An arginine juts from a helix of KaiB, a circadian clock protein from Rhodoblastus acidophilus, beside a hydrophobic patch that runs onto a neighbouring strand. This is the surface our nanobody is modelled against. Every structure and outcome here comes from computation, and none has been checked by experiment.

Target sequence: MEGREAYRLLLFVSGATPRSMRAVAAVRNLCDTRLPGAYRLDVIDAFLDPVLARDHQILALPTLLRLSPGPTKMFVGDISDPVRLAAGLGLSWRPVIAPGAPS

Starting nanobody: QLQLVESGGGLVQPGGSLRLSCEASGFTISNYDMGWYRQAPGKQRELVAFILSSNVRLYADSVKGRFTISRDNAKNTVYLQMNSLRPEDTAIYYCAAVSYRGGGTFYYWGKGTPVTVSS

Folding the sequences together gives this model.
């Protein structure tokens, strides 16, 4: 399996609320841009799986966990801010400078 | 060309059930997040149920325990099973496929299927 350095992410949300969906979109947008094909996102509805939320010590929603690359990092706060989210995941923010011409 | 076609809407009495279907053509739903949205007259379109490409399901509080979203990738179809229907569920129901690219979120919408729950 080719995935030792791949990102594994758990996103805990409160169902299909606007705040939850903004968090999903923010994580997807960042990771599809910066980690294309190199991440796995699992989304957990903490109301439907409260045992899993408790087991990971989730105290606020939404909360993002980066399980890999280690060590485990927890990001609680404004997940919709792409600069803060990238920093929380250990990624440098990079503006799109080139128009995407093939190299 | 990309299309989402909803079906299964209609008139139903309170307490009844309906099953909505959303068949996709021109793309394969297995790699998309998919959702059911609804819009009642004079209200904004709201998310009802969402299914991620991983098959994780999220629901609005107003429908938890009554509605179930599912997908059948072999039929390229997303479903919404609606049980214990109430008059406030009356709306046009829209299927959507969600794409994330370039920092944006893009929705491909169906044309909608009307659901009326008469009281």
């Amino acid at each position: 399996m080719e995935g030792r350095e791949a990102y594994r992410l758990l996103l805990f949300v409160s169902g299909a609320t606007p705040r939850s969906m903004r968090a999903v979109a923010a994580v997807r947008n960042l990771c599809d841009t910066r980690l294309p094909g190199a991440y796995r996102l699992d989304v957990i509805d903490a109301f439907l799986d409260p045992v899993l939320a408790r087991d990971h010590q989730i105290l606020a929603l939404p909360t993002l966990l980066r399980l890999s690359p280690g060590p485990t990092k927890m990001f609680v706060g404004d997940i919709s801010d792409p600069v803060r989210l990238a920093a929380g995941l250990g990624l440098s923010w990079r503006p799109v400078i080139a128009p995407g011409a093939p190299s | 060309q990309l299309q989402l076609v909803e079906s299964g809407g209609g008139l139903v009495q309170p307490g009844g059930s309906l099953r909505l279907s959303c068949e996709a053509s021109g793309f394969t739903i297995s790699n998309y997040d998919m959702g059911w949205y609804r819009q009642a007259p004079g209200k904004q379109r709201e998310l009802v149920a969402f299914i991620l490409s991983s098959n994780v399901r999220l629901y609005a509080d107003s429908v938890k325990g009554r509605f179930t979203i599912s997908r059948d990738n072999a039929k390229n179809t997303v479903y919404l099973q609606m049980n214990s229907l109430r008059p406030e569920d009356t709306a046009i129901y829209y299927c959507a496929a969600v794409s994330y690219r370039g920092g944006g979120t893009f929705y491909y919408w169906g044309k909608g299927t009307p659901v009326t729950v008469s009281s």

Numbering is sequential along each chain, with no antibody scheme. The arginine is KaiB's R28, which forms a salt bridge with D33 in the binder's first binding loop, CDR1. CDR2 and the nearby framework cover target residues V13, A16, M21 and V43, while CDR3 meets the helix at A25, R28 and N29. Each mutant builds on the running best, initially this design.

## T105L

In CDR3, T105 hydrogen-bonds to the target's N29. For binding to KaiB, T105L is predicted to be detrimental, and it is dropped. Leucine rests against the target's A25, which apparently does not make up for losing the hydroxyl.

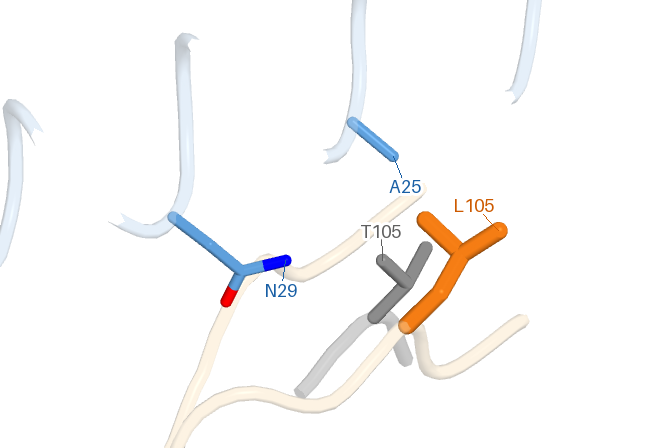
T105L beside target A25 and N29, with the old side chain gray, the new one orange and the target's residues blue. Only one of the repeated predictions is pictured each time, with dashes for its possible hydrogen bonds; only those that persist from model to model count as bonds in the text.

## L52R

The binder's L52, in CDR2, sits against KaiB's V43. The L52R variant loses a great deal of predicted affinity and is discarded. It has no reliable modelled pose, though a positive charge near the target's R28 is a plausible problem.

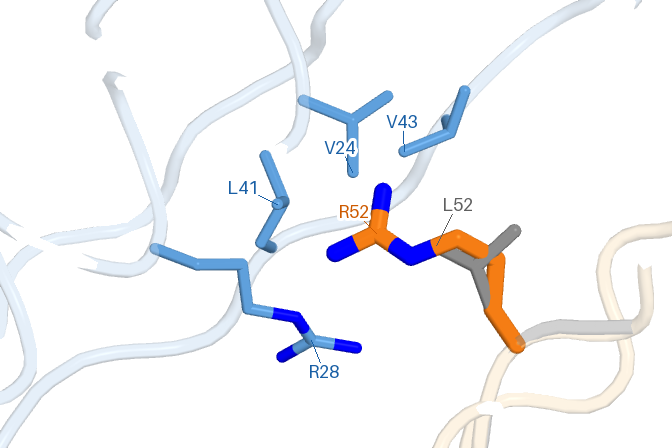
L52R laid onto the earlier design's pose, with target V24, R28, L41 and V43.

## L58K

Further along CDR2, L58 touches the target's V13, A16 and V43. There is reason to expect that L58K makes binding much weaker, so leucine stays. The mutant cannot be placed with confidence, perhaps because burying a charge in this patch is costly.

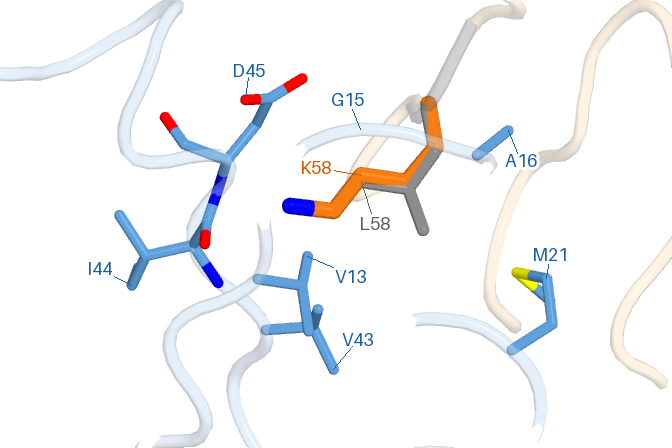
L58K laid onto the earlier design's pose, near target V13, A16 and V43.

## S54T/Y107K

S54 in CDR2 only grazes KaiB's L41, and Y107 in CDR3 makes no consistent contact. The pair of edits is computed to be beneficial for binding, and this mutant becomes the running best. Neither new residue steadily touches the target, and the binder's S53 loses a hydrogen bond to KaiB's R28. The contacts do not explain the gain, and neither edit can take sole credit.

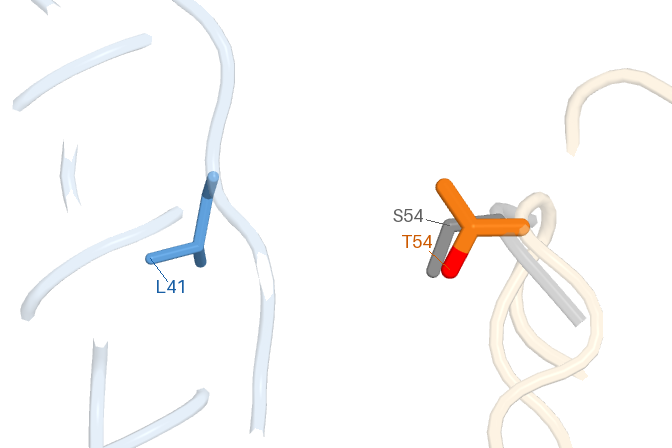
S54T beside target L41.

## L58F/Y59D

The binder's L58 covers the hydrophobic patch, while its neighbour Y59 shares a backbone-to-backbone hydrogen bond with KaiB's A16. The L58F/Y59D variant suffers a large loss of modelled affinity and is set aside. No dependable pose emerges. The rigid ring may fit poorly, the new charge may be unwelcome, or both.

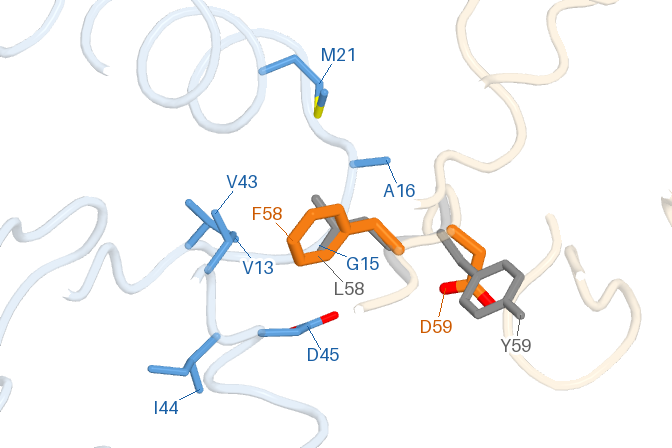
L58F/Y59D laid onto the earlier design's pose, near target V13, A16, V43 and D45.

## Y100Q

In CDR3, Y100 lies against the target's A25 and R28. We can expect Y100Q to make binding far weaker, so tyrosine stays. The mutant's placement is uncertain, but glutamine probably cannot replace the broad face that a ring offers the helix.

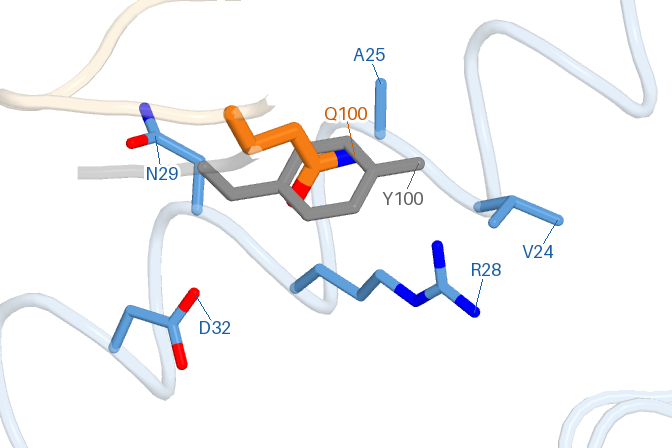
Y100Q with target A25, R28 and N29.

## V56I

V56, in CDR2, leans on KaiB's V43. For binding, V56I is predicted to be beneficial, and it joins the running best. Isoleucine reaches the target's D42 as well as V43, although binder L52 eases off V43 and binder L58 off V13. Wider contact with the strand may account for the gain.

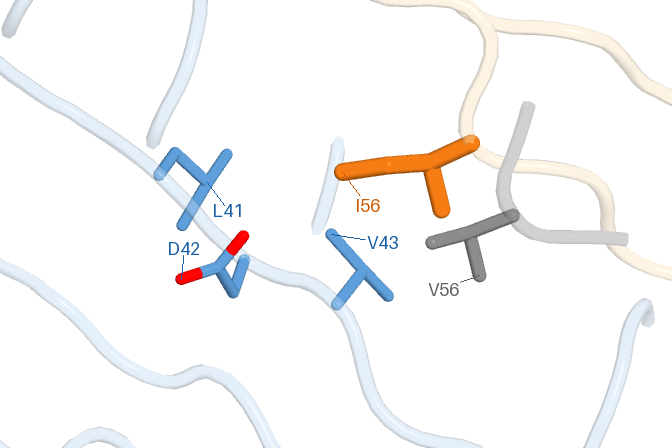
V56I beside target L41, D42 and V43.

## L52Q

The binder's L52 now only brushes KaiB's R28 and V43. The L52Q variant loses substantial computed affinity and is not kept. Glutamine touches V43 and hydrogen-bonds to its backbone, and other contacts shift. Binder L58 picks up target V13 and D45, and binder Y59 picks up L48, but binder I56 loses V43 and binder Y100 loses N29. Together with L52R, this suggests that the position prefers a nonpolar side chain.

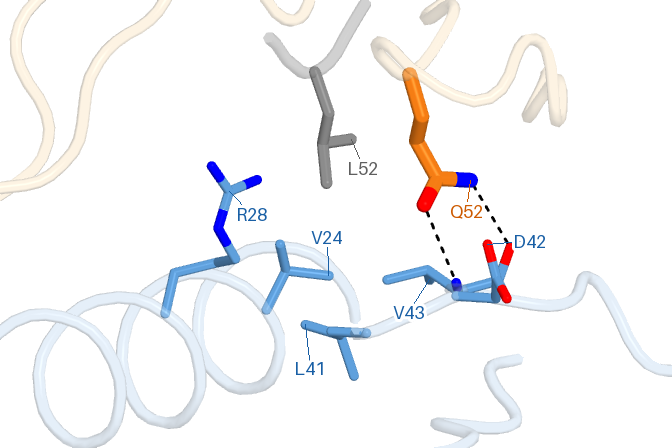
L52Q among target R28, L41 and V43.

## G104E

G104, in CDR3, hydrogen-bonds to KaiB's N29 through its backbone. There is reason to expect that G104E makes binding neither stronger nor weaker, and the running best stands. Glutamate keeps the same bond, which needs no particular side chain.

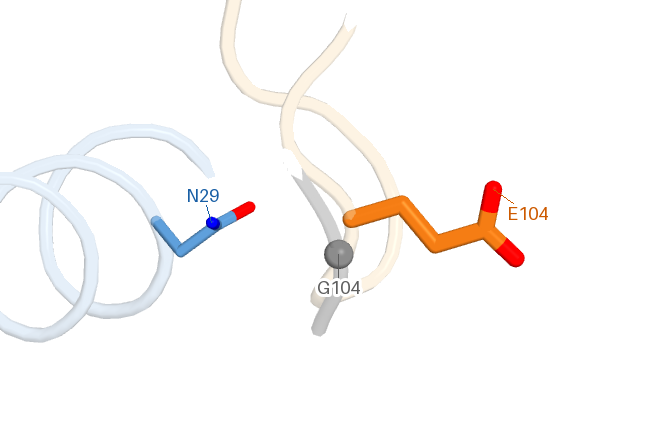
G104E beside target N29.

## G104A

Alanine now replaces the same glycine, whose backbone holds the target's N29. For predicted binding, G104A is neutral, and it is not adopted. The hydrogen bond persists, and there seems to be room for a methyl group.

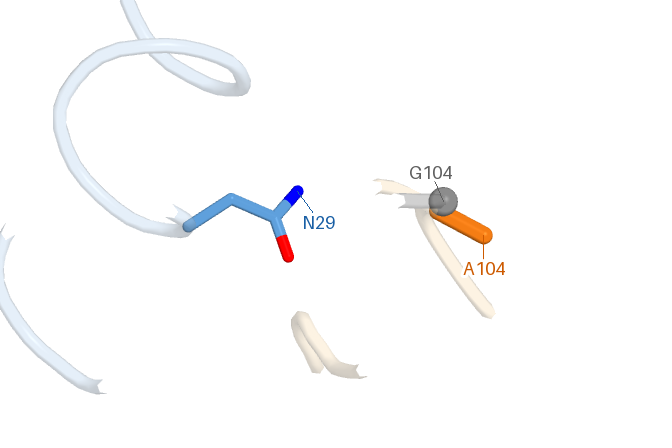
G104A beside target N29.

## R101I

R101 is another CDR3 residue with a backbone hydrogen bond to KaiB's N29. The R101I variant loses modelled affinity, so arginine stays. Isoleucine makes only glancing contact with N29. Its branching close to the main chain may shift the loop out of bonding position.

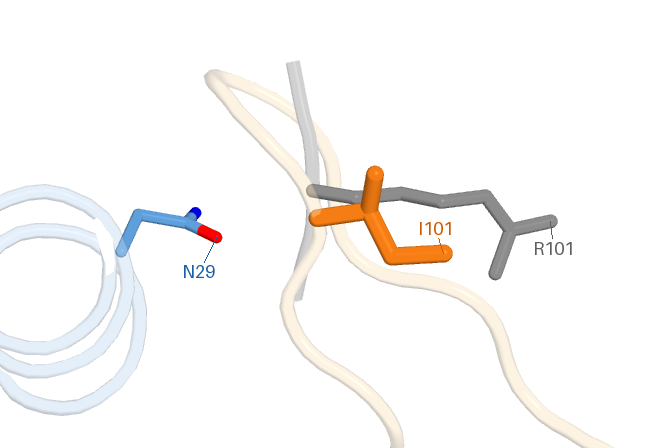
R101I beside target N29.

## G104L/T105F

The binder's G104 bonds to KaiB's N29, while T105 by now only skims A25 and N29. G104L/T105F is expected to make binding much weaker, and both edits are dropped. Phenylalanine settles against A25 and binder S53 regains its bond to target R28, but position 104 loses its backbone bond. The added bulk may displace the loop. The earlier T105L result casts suspicion on position 105, though this mutant cannot separate the two edits.

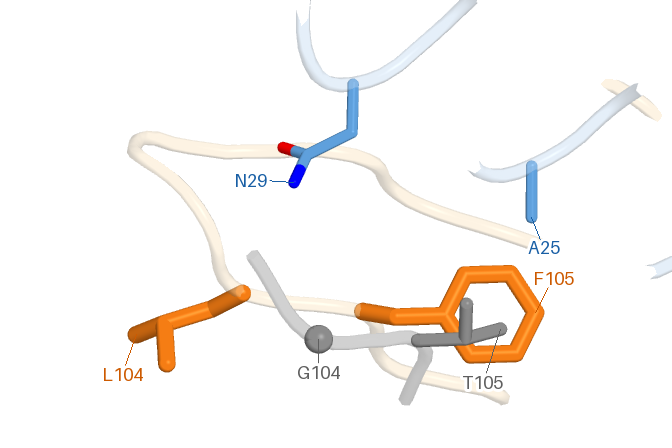
G104L/T105F with target A25 and N29.

## I56S

Back in CDR2, I56 contacts the target's D42 and V43. For binding to KaiB, I56S is computed to be beneficial, giving a new running best. Serine still touches V43 and adds a hydrogen bond to its backbone. Binder L52 now nestles against target L41 and V43, and binder T54 against R40. Both isoleucine and serine improve on valine, so size alone is no guide: one may help through reach, the other by bonding to the strand and letting its neighbours close in.

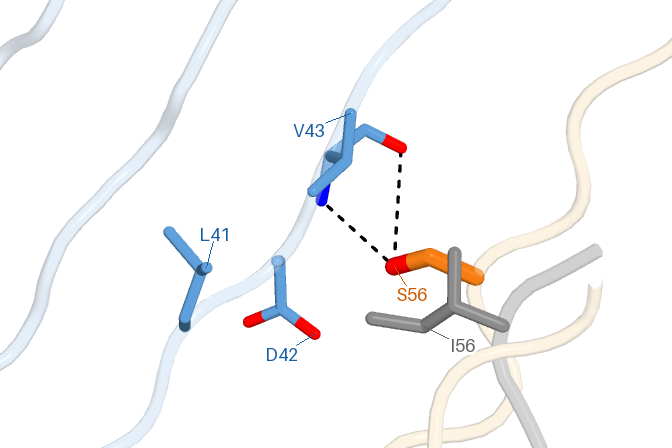
I56S beside target L41, D42 and V43.

## Y100D/R101Q

The binder's Y100 spans KaiB's A25, R28 and N29, and the backbone of binder R101 bonds to N29. The Y100D/R101Q variant shows a steep fall in predicted affinity and is discarded. Aspartate still meets A25 and R28, while glutamine merely grazes the target's D32. Binder positions 101 and 103 both lose their backbone bonds to N29, so the edits together probably loosen CDR3's hold on the helix.

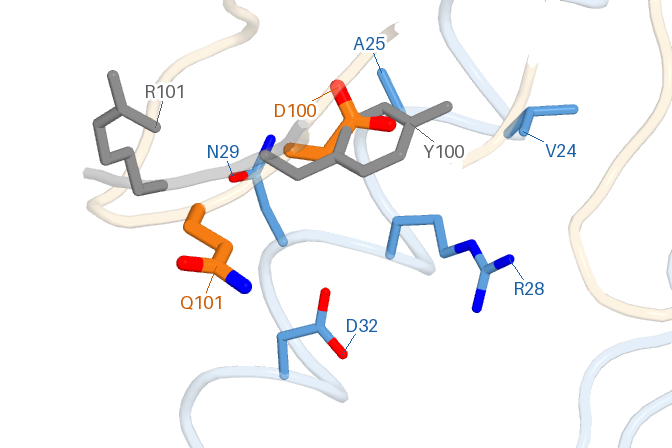
Y100D/R101Q with target A25, R28, N29 and D32.

## G104Y

This edit puts an aromatic ring on the binder's G104, a backbone partner of KaiB's N29. We can expect G104Y to leave binding about as strong as before, and glycine stays. The bond survives and the ring adds no steady contact, perhaps because it points away from the interface.

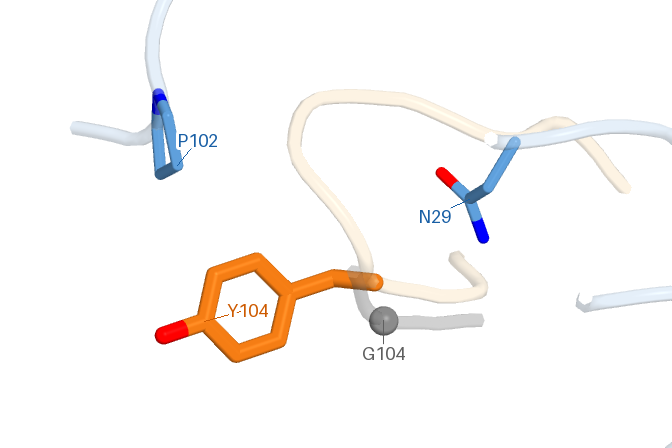
G104Y with target N29 and P102.

## D33S

In CDR1, D33 forms the salt bridge with the target's R28. For binding, D33S is predicted to be severely detrimental, and aspartate is retained. The mutant has no trustworthy pose. The likely cause is that a short, neutral serine cannot balance the arginine's charge.

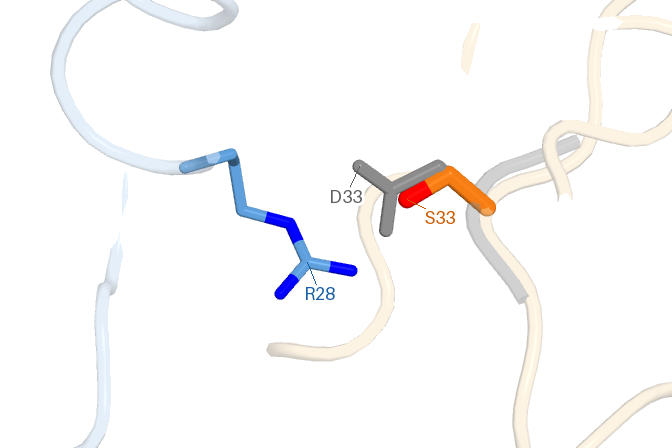
D33S laid onto the earlier design's pose, with target R28.

## G104R

Here a positive charge goes onto the binder's G104, whose backbone bonds to KaiB's N29. The G104R variant keeps its modelled affinity, and the running best is unchanged. The backbone bond remains, again suggesting that this side chain matters little.

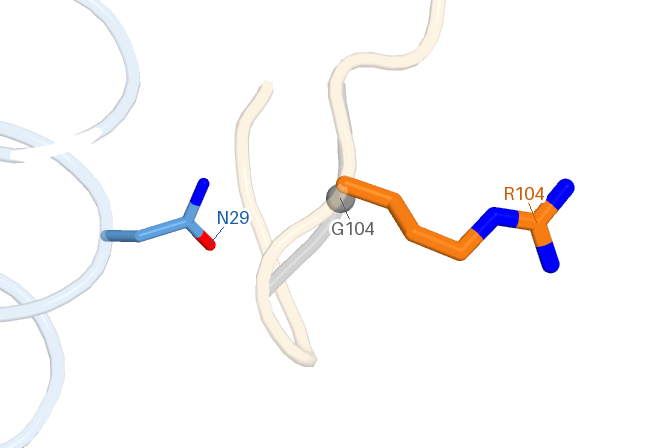
G104R beside target N29.

## The resulting design

The best design overall carries S54T/V56S/Y107K relative to the start. It is predicted to bind far better than the starting nanobody, and its interface is modelled with confidence.

Final sequence: QLQLVESGGGLVQPGGSLRLSCEASGFTISNYDMGWYRQAPGKQRELVAFILSTNSRLYADSVKGRFTISRDNAKNTVYLQMNSLRPEDTAIYYCAAVSYRGGGTFKYWGKGTPVTVSS

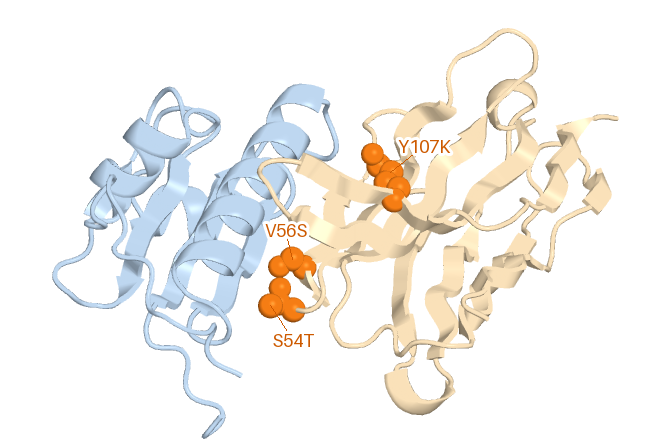
The whole final complex, with KaiB pale blue, the binder pale orange and the side chains that differ from the start as orange spheres.

## What KaiB wants from a binder

At the helix, the predictions favor an aspartate at binder position 33 to pair with KaiB's R28, and a tyrosine at 100 to cover A25, R28 and N29. They also favor a CDR3 that offers N29 the backbones of binder residues 101, 103 and 104. Position 104 tolerates small, aromatic and charged side chains as single edits, without benefiting from them.

Over the hydrophobic patch, they favor leucines at binder positions 52 and 58, with a serine at 56 to bond to the backbone of the target's V43. Binder T54 ends up hydrogen-bonded to target R40 and L41, though it was only tested alongside K107. The final model also has binder L47 and F50 against M21, binder Y59 bonded to A16 and binder K64 paired with D45, but no mutant isolates their contributions.

The predictions argue against polar or charged replacements for the two CDR2 leucines, removing the acid at 33 or the ring at 100, and placing isoleucine at 101 or a bulky hydrophobic residue at 105.